# Design review: a minibinder against a bacterial tetratricopeptide repeat protein

Target, a bacterial tetratricopeptide repeat protein: MTTLDAFRASTAGEEPPADATPALQGLWWLQRGDWTRAHECVQAHEGERDCDSVHAHLHRQEGDLSNAGYCYRRAGRAIPKDQTLEQEWAALTAEFLARR

Starting binder, 88 residues: PKEEIKEELIKAIKDYAQGKDVSKEYINELGSKLSKEDQKEVLKRAAEELGLEDPWDDAEWIFEQYGDKGFLEAVVFLAIGYRIAKKQ

Predicted complex (target, then binder):
């Protein structure tokens, strides 16, 4: 089982892994379907690049592309125009797990 | 008449981005009188006049993601970008 597979499987539990960064916690809650908690996790860390990346993803998922575009630019990240929402989630999660 | 609407719309977008008293509803109303192709032309010209050539590819992509909402969403995106550039 890959590290990403283990993190994805952990979303069946009640809480994110204890060592998850705020950005990973946001991705975790989003995978659980709790957009509001995901948003709360990353909103508290506005200006941090990883959290801004997740914040952009959250706005993209809700269809607010104006704010999503802004958040991507703040994070220093291009809009992932060729990725689905699920592909973006997996790519961000894998990236952040590799750097935790 | 079409060109006159385009010129007025470009001015409205620029005024909106600069914080002047121009509503999103007015911009959307003017935009609704144009084809999607003409809306894109207006967006591109407004971006150029605001000095926002760098974010144009993103604005274009946003414009193309929604049906009726795409024009206004792209306008809002450009306005946010302009205001960030002015803050230094």
């Amino acid at each position: 089982m890959t590290t990403l597979d283990a993190f994805r499987a952990s979303t069946a539990g009640e809480e994110p892994p204890a060592d998850a960064t705020p950005a990973l916690q946001g991705l975790w809650w989003l995978q659980r379907g709790d957009w509001t908690r995901a948003h709360e996790c990353v909103q508290a860390h506005e200006g941090e690049r990883d959290c801004d990346s997740v914040h952009a993803h959250l706005h993209r998922q809700e269809g607010d592309l104006s704010n999503a575009g802004y958040c991507y630019r703040r994070a220093g990240r291009a809009i992932p125009k060729d990725q689905t929402l699920e592909q973006e989630w997996a790519a961000l999660t894998a990236e952040f797990l590799a750097r935790r | 008449p079409k060109e006159e609407i385009k010129e007025e719309l470009i001015k409205a977008i620029k005024d909106y981005a600069q914080g002047k008293d121009v509503s999103k509803e007015y911009i959307n109303e003017l935009g609704s009188k144009l084809s999607k192709e003409d809306q894109k032309e207006v967006l591109k010209r407004a971006a150029e006049e605001l000095g926002l050539e760098d974010p144009w590819d993103d604005a274009e992509w946003i414009f193309e993601q929604y049906g009726d909402k795409g024009f206004l969403e792209a306008v809002v995106f450009l306005a946010i970008g302009y205001r960030i550039a002015k803050k230094q």

The site on the target comprised Arg60, Leu65, Ser66, Asn67, Gly69, Tyr70, Arg73 and Arg74 in helices, with Gly63, Asp64, Ile79 and Lys81 in loops. All structures and binding outcomes here are computed predictions, not measurements. Each trial altered the running best, initially the starting binder, which could not be placed reliably on the target.

## Trial 1: I84E

I84E replaced an isoleucine in binder helix 5 whose contacts were unknown. With this substitution, predicted binding improved, and the variant became the running best. The binder now took a defined position, with Glu84 resting against target Tyr70 and hydrogen bonding to it. A carboxylate can accept a hydrogen bond from a tyrosine hydroxyl, which probably gave it an advantage over isoleucine.

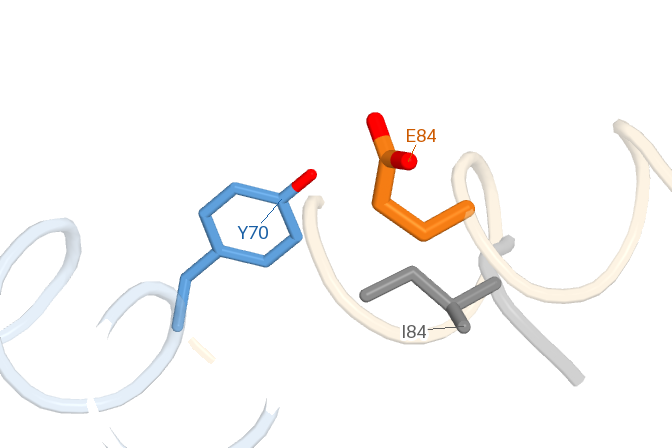
I84E beside target Tyr70, with the old side chain gray, the new one orange and the target's residues blue. In every panel, a dashed line is a polar contact in that particular model; the description keeps to bonds found in a majority of the models.

## Trial 2: I62V

I62V shortened a helix 4 side chain that lay against target Leu65. This binder was predicted to bind more weakly than the running best and was set aside. Its placement was uncertain, but losing a carbon may have loosened the hydrophobic fit against the leucine.

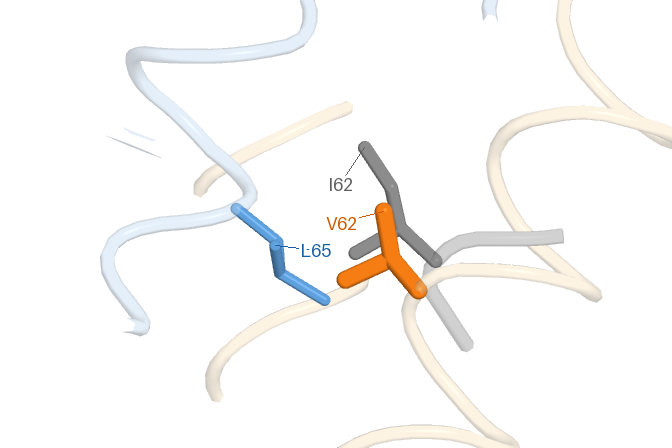
I62V beside target Leu65.

## Trial 3: W61Q and F77T

W61Q removed a helix 4 ring that touched target Leu65, Ile79 and Lys81, while F77T removed a helix 5 ring that covered target Ser66, Gly69 and Arg73. The pair seemed to diminish predicted affinity greatly, and neither was kept. No dependable complex emerged. Smaller, polar side chains presumably buried less nonpolar surface, though the loss could not be divided between them.

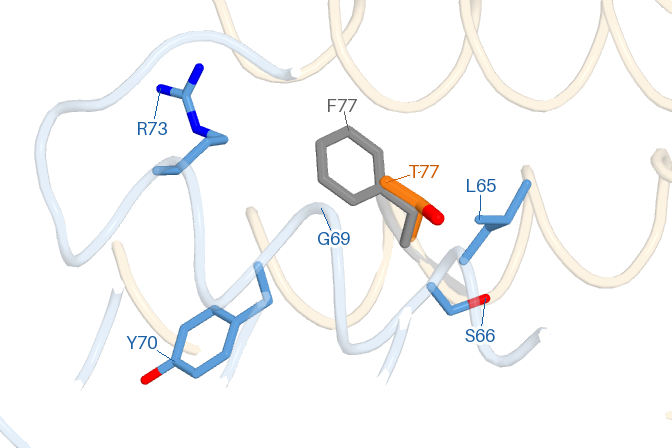
F77T laid onto the earlier design's pose, with target Leu65, Ser66, Gly69, Tyr70 and Arg73.

## Trial 4: I80T

I80T changed a helix 5 residue that contacted target Ser66 and Tyr70. Engineered into the running best, it loosened modelled binding and was dropped. The variant had no settled orientation. Threonine is smaller and more polar than isoleucine, and probably covered the tyrosine ring less well.

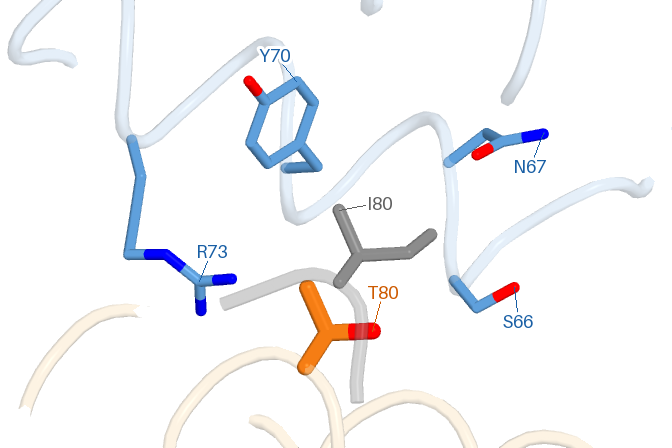
I80T with target Ser66, Asn67, Tyr70 and Arg73.

## Trial 5: E84Q

E84Q neutralized the glutamate that leaned on target Tyr70 and hydrogen bonded to it. Predicted binding suffered, so Glu84 stayed. The new contacts could not be established. Glutamine has a similar shape and can also form hydrogen bonds, which suggested that the charge itself mattered near this arginine-bearing target helix.

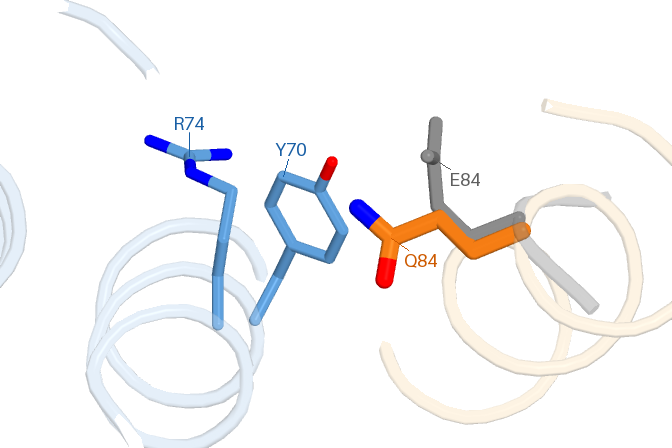
E84Q laid onto the earlier design's pose, with target Tyr70 and Arg74.

## Trial 6: E73Q

E73Q neutralized a helix 5 glutamate that hydrogen bonded with target Ser66 and sat close to target Asp64. This binder was predicted to bind more strongly than the running best and replaced it. Binder Gln73 formed hydrogen bonds to the backbone of target Gly63, Leu65 and Ser66, although binder Ile80 lost touch with that serine. The amide probably relieved repulsion from the aspartate while supplying a donor for backbone carbonyls.

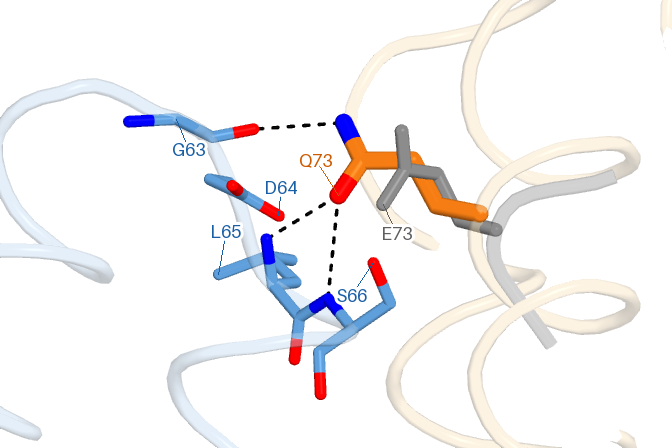
E73Q with target Gly63, Asp64, Leu65 and Ser66.

## Trial 7: D58E

D58E lengthened a helix 4 aspartate that formed salt bridges with target Arg73 and Lys81 and touched target Ile79. The substitution seemed to diminish computed affinity and was discarded. The binder could no longer be positioned with confidence. Since the charge was unchanged, the extra methylene may have pushed the carboxylate out of register with its partners.

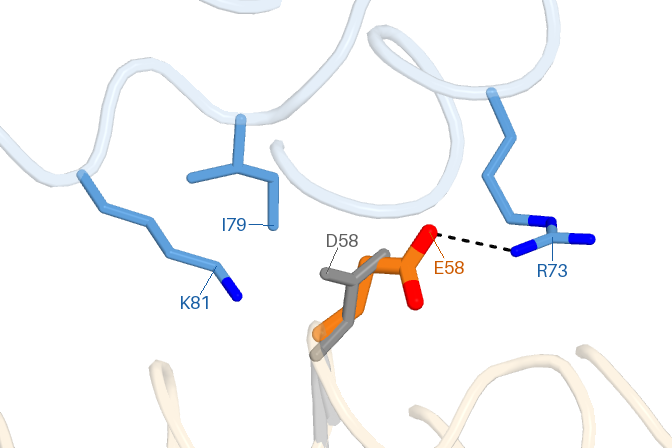
D58E with target Arg73, Ile79 and Lys81.

## Trial 8: Y66A

Y66A trimmed a helix 4 tyrosine that lay against target Gly63 and Leu65. Built into the running best, it tightened predicted binding and was carried forward. Binder Ala66 still reached the leucine, but binder Gln65 no longer did, and binder Asp54 lost a salt bridge with target Arg73. These contacts did not explain the gain; perhaps the ring had been crowding the target loop.

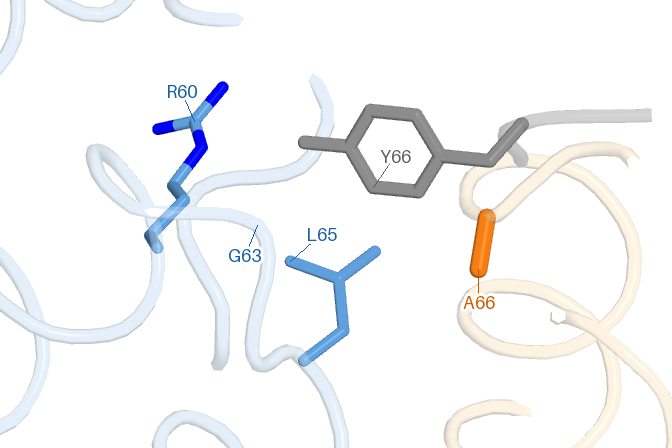
Y66A with target Arg60, Gly63 and Leu65.

## Trial 9: Q73N

Q73N shortened the glutamine that touched target Asp64 and hydrogen bonded to the backbone of target Gly63, Leu65 and Ser66. Modelled binding suffered, and Gln73 was retained. The asparagine kept the bonds to Leu65 and Ser66 but lost Gly63 and Asp64, while binder Gln65 regained contact with the leucine. The shorter amide apparently could not span the whole stretch.

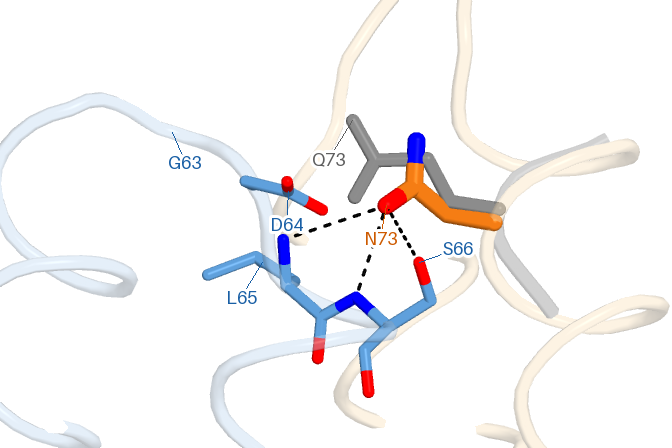
Q73N with target Gly63, Asp64, Leu65 and Ser66.

## Trial 10: Q73F

Q73F put an aromatic ring in place of the same backbone-binding glutamine. This binder was expected to bind more weakly than the running best and was not kept. The phenylalanine lay against target Gly63, Asp64 and Ser66 without hydrogen bonding. Nonpolar contact seemed a poor replacement for satisfying the target's polar backbone groups.

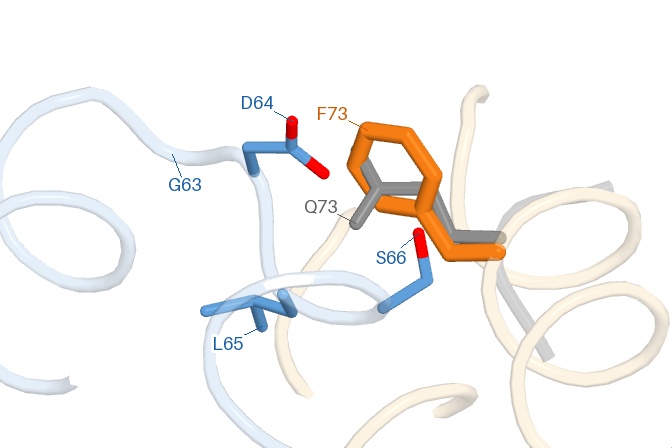
Q73F with target Gly63, Asp64, Leu65 and Ser66.

## Trial 11: W61M

W61M replaced the tryptophan spanning target Leu65, Ile79 and Lys81. It seemed to diminish predicted affinity, so Trp61 stayed. Methionine reached Ile79 and Lys81 but missed Leu65, and binder Asp57 and Asp58 lost their polar links to the lysine. Gains elsewhere, from binder Asp54, Ile62 and Gln73 to target Arg73, Ile79 and Ser66 respectively, did not compensate. The broad indole probably bridged this patch better than a narrow, flexible chain.

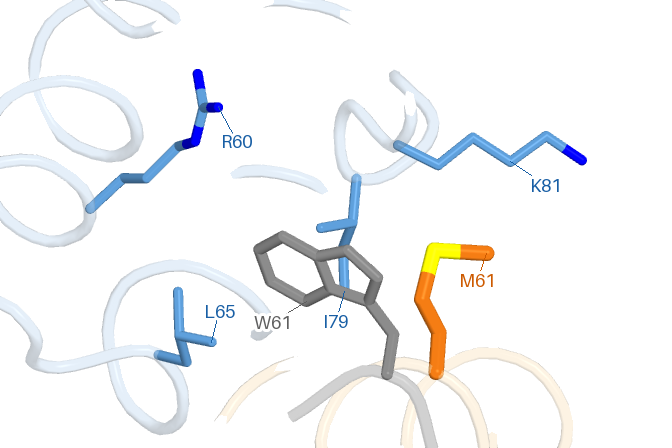
W61M with target Arg60, Leu65, Ile79 and Lys81.

## Trial 12: I62E and I80L

I62E and I80L changed isoleucines that touched target Leu65 and Tyr70, respectively. Introduced into the running best, they loosened predicted binding sharply, and both were dropped. No reliable arrangement remained to inspect. Placing a charge against the target leucine was a plausible cause, but neither substitution was tested alone.

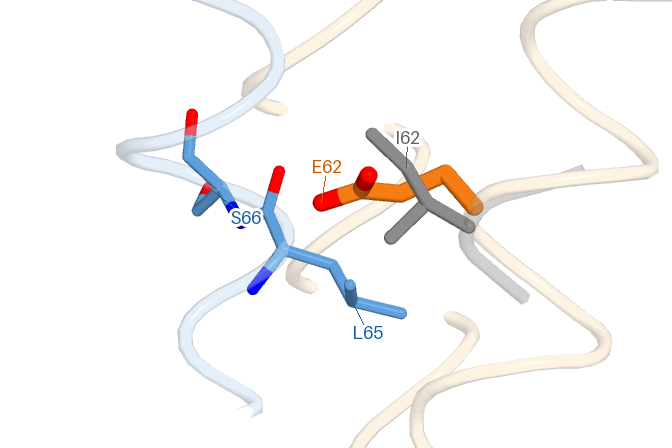
I62E with target Leu65 and Ser66.

## Trial 13: D58K

D58K reversed the charge of binder Asp58, which at this stage paired with target Lys81 and touched target Ile79. Predicted binding suffered badly, and the aspartate stayed. The complex was too uncertain to assign contacts, but lysine probably exchanged attraction for repulsion. Together with D58E, this suggested that both negative charge and short reach mattered here.

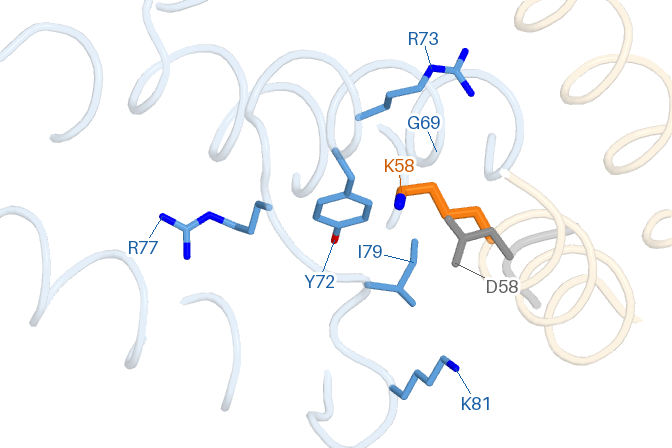
D58K with target Gly69, Tyr72, Arg73, Arg77, Ile79 and Lys81.

## Trial 14: P55V

P55V replaced a binder loop proline that only grazed target Arg73. This binder was predicted to bind more strongly than the running best and succeeded it. Valine made similarly slight contact with the arginine, so the interface offered no clear explanation. Releasing proline's backbone constraint may have let the loop settle more favorably.

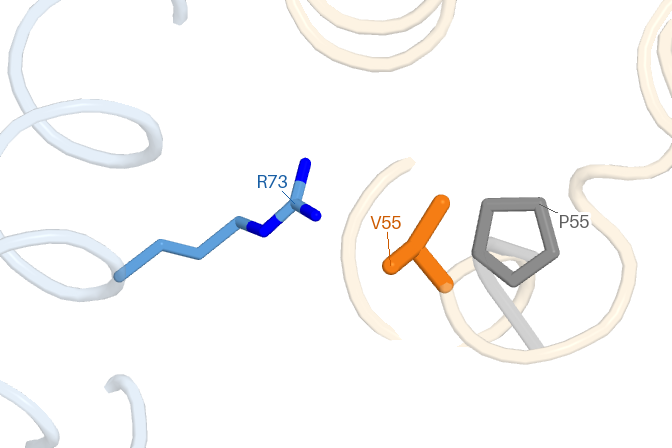
P55V beside target Arg73.

## Trial 15: I62M and F77E

I62M changed the isoleucine on target Leu65, and F77E changed the ring over target Ser66, Gly69 and Arg73. Together they seemed to diminish modelled affinity greatly and were rejected. Binder Met62 touched target Leu65 and Ser66, while Glu77 made only a salt bridge with target Arg73. Binder Trp61 gained target Arg60, but binder Ile80 and Glu84 no longer rested on target Tyr70. An ion pair probably could not replace the ring's close fit, although the methionine's share remained unknown.

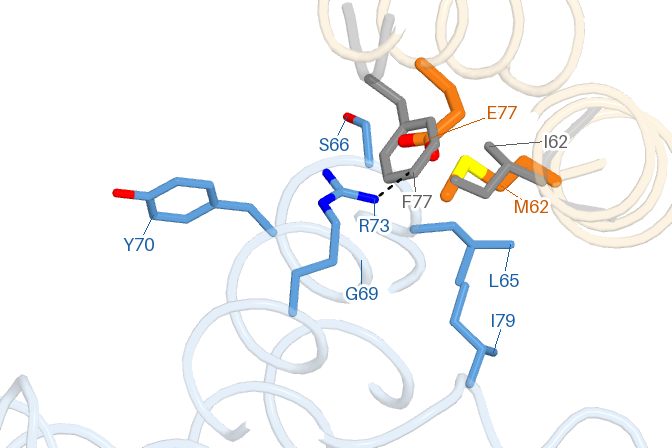
F77E and I62M with target Leu65, Ser66, Gly69, Tyr70, Arg73 and Ile79.

## Trial 16: I80M and G81E

I80M replaced the isoleucine on target Tyr70, and G81E replaced its helix 5 neighbor, which had no consistent target contact. Engineered into the running best, the pair tightened predicted binding, and both were kept. Binder Met80 stretched across target Ser66, Asn67 and Tyr70. Binder Glu81 lay along target Arg73 and formed salt bridges with it and Arg74. Elsewhere in the binder, Asp54 paired with target Arg73, and Glu84 gained a hydrogen bond to target Tyr70 and contact with Arg74. Wider packing and complementary charge could each have helped, but their effects were not separated.

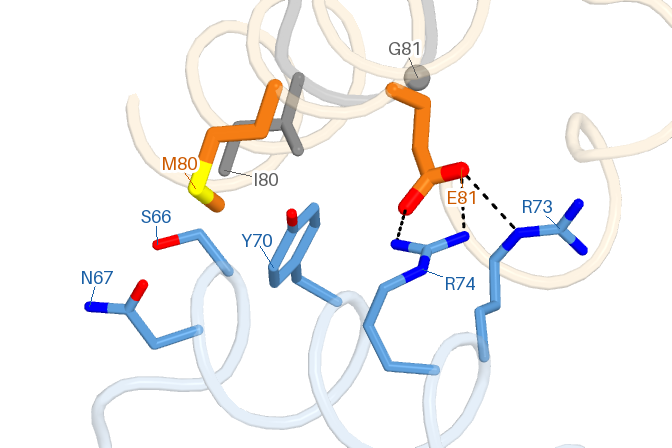
I80M and G81E with target Ser66, Asn67, Tyr70, Arg73 and Arg74.

## Trial 17: I62A

I62A reduced the side chain against target Leu65 to a methyl group. Computed binding suffered, and Ile62 stayed. Alanine still touched the leucine, while binder Trp61 gained target Arg60 and binder Asp54 lost its salt bridge to target Arg73. As with valine, the smaller side chain probably filled the space less completely.

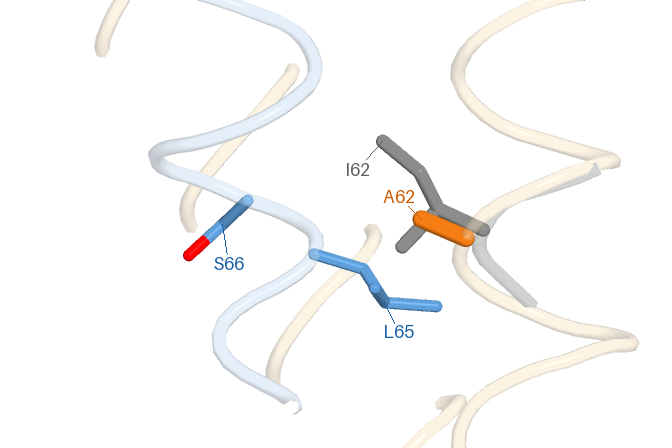
I62A with target Leu65 and Ser66.

## Trial 18: E84L

E84L replaced the glutamate that hydrogen bonded to target Tyr70 and lay against it and Arg74. This binder was predicted to bind more weakly than the running best and was set aside. Leucine merely brushed the tyrosine, and salt bridges from binder Asp54 to target Arg73 and from binder Glu81 to target Arg74 disappeared. Like isoleucine and glutamine, it lacked the carboxylate that this position appeared to favor.

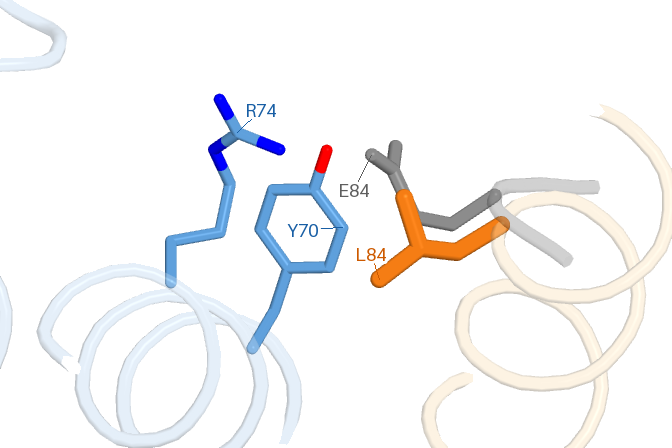
E84L with target Tyr70 and Arg74.

## Trial 19: F77K

F77K replaced the ring that now covered target Ser66, Gly69, Tyr70 and Arg73. It seemed to diminish predicted affinity severely, so Phe77 was retained. Lysine only skimmed the serine and glycine. Binder Asp54 and Val55 lost their contacts with target Arg73, though Glu84 gained one, and binder Met80 left target Ser66. The shallow surface over a glycine probably suited a flat ring far better than a flexible chain carrying positive charge toward an arginine.

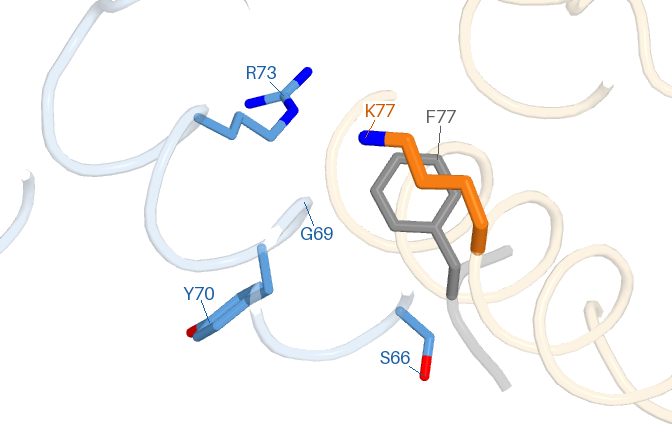
F77K with target Ser66, Gly69, Tyr70 and Arg73.

## The resulting design

The best design was the trial 16 variant, carrying P55V, Y66A, E73Q, I80M, G81E and I84E. Its predicted binding was far better than that of the start, and its interface was modelled with confidence.

Its sequence: PKEEIKEELIKAIKDYAQGKDVSKEYINELGSKLSKEDQKEVLKRAAEELGLEDVWDDAEWIFEQAGDKGFLQAVVFLAMEYREAKKQ

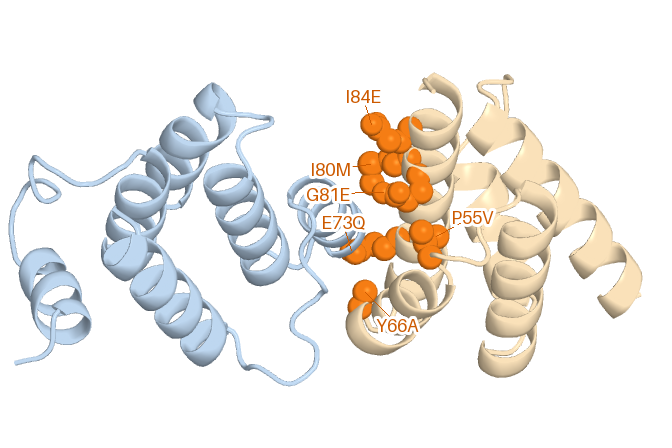
The whole final complex, with the target pale blue, the binder pale orange and side chains that differ from the start as orange spheres.

## What this target wants from a binder

The predictions favored a hydrophobic center built from binder helices 4 and 5. Trp61 spanned target Leu65, Ile79 and Lys81, while Ile62 and a small Ala66 flanked the same leucine. Phe77 covered target Gly69 and its neighbors. Position 80 suited a sizable nonpolar side chain against target Tyr70, with methionine assessed only alongside G81E.

Around that center, the models preferred polar side chains of particular length and charge. Binder position 73 favored glutamine, neutral and long enough to reach the target backbone from Gly63 to Ser66. Position 58 favored aspartate opposite target Lys81, and position 84 glutamate beside target Tyr70 and Arg74. Binder Asp54 and Glu81 supplied further negative charge opposite the target's arginines, and valine ranked above proline at loop position 55 for unclear reasons.

The predictions argued against shrinking binder positions 61 or 62, making 77 or 80 polar, neutralizing 84, or placing an acid at 73 near target Asp64. Lysine at 58 or 77 was especially costly in the models, and even a single methylene added at 58 or removed at 73 weakened predicted binding.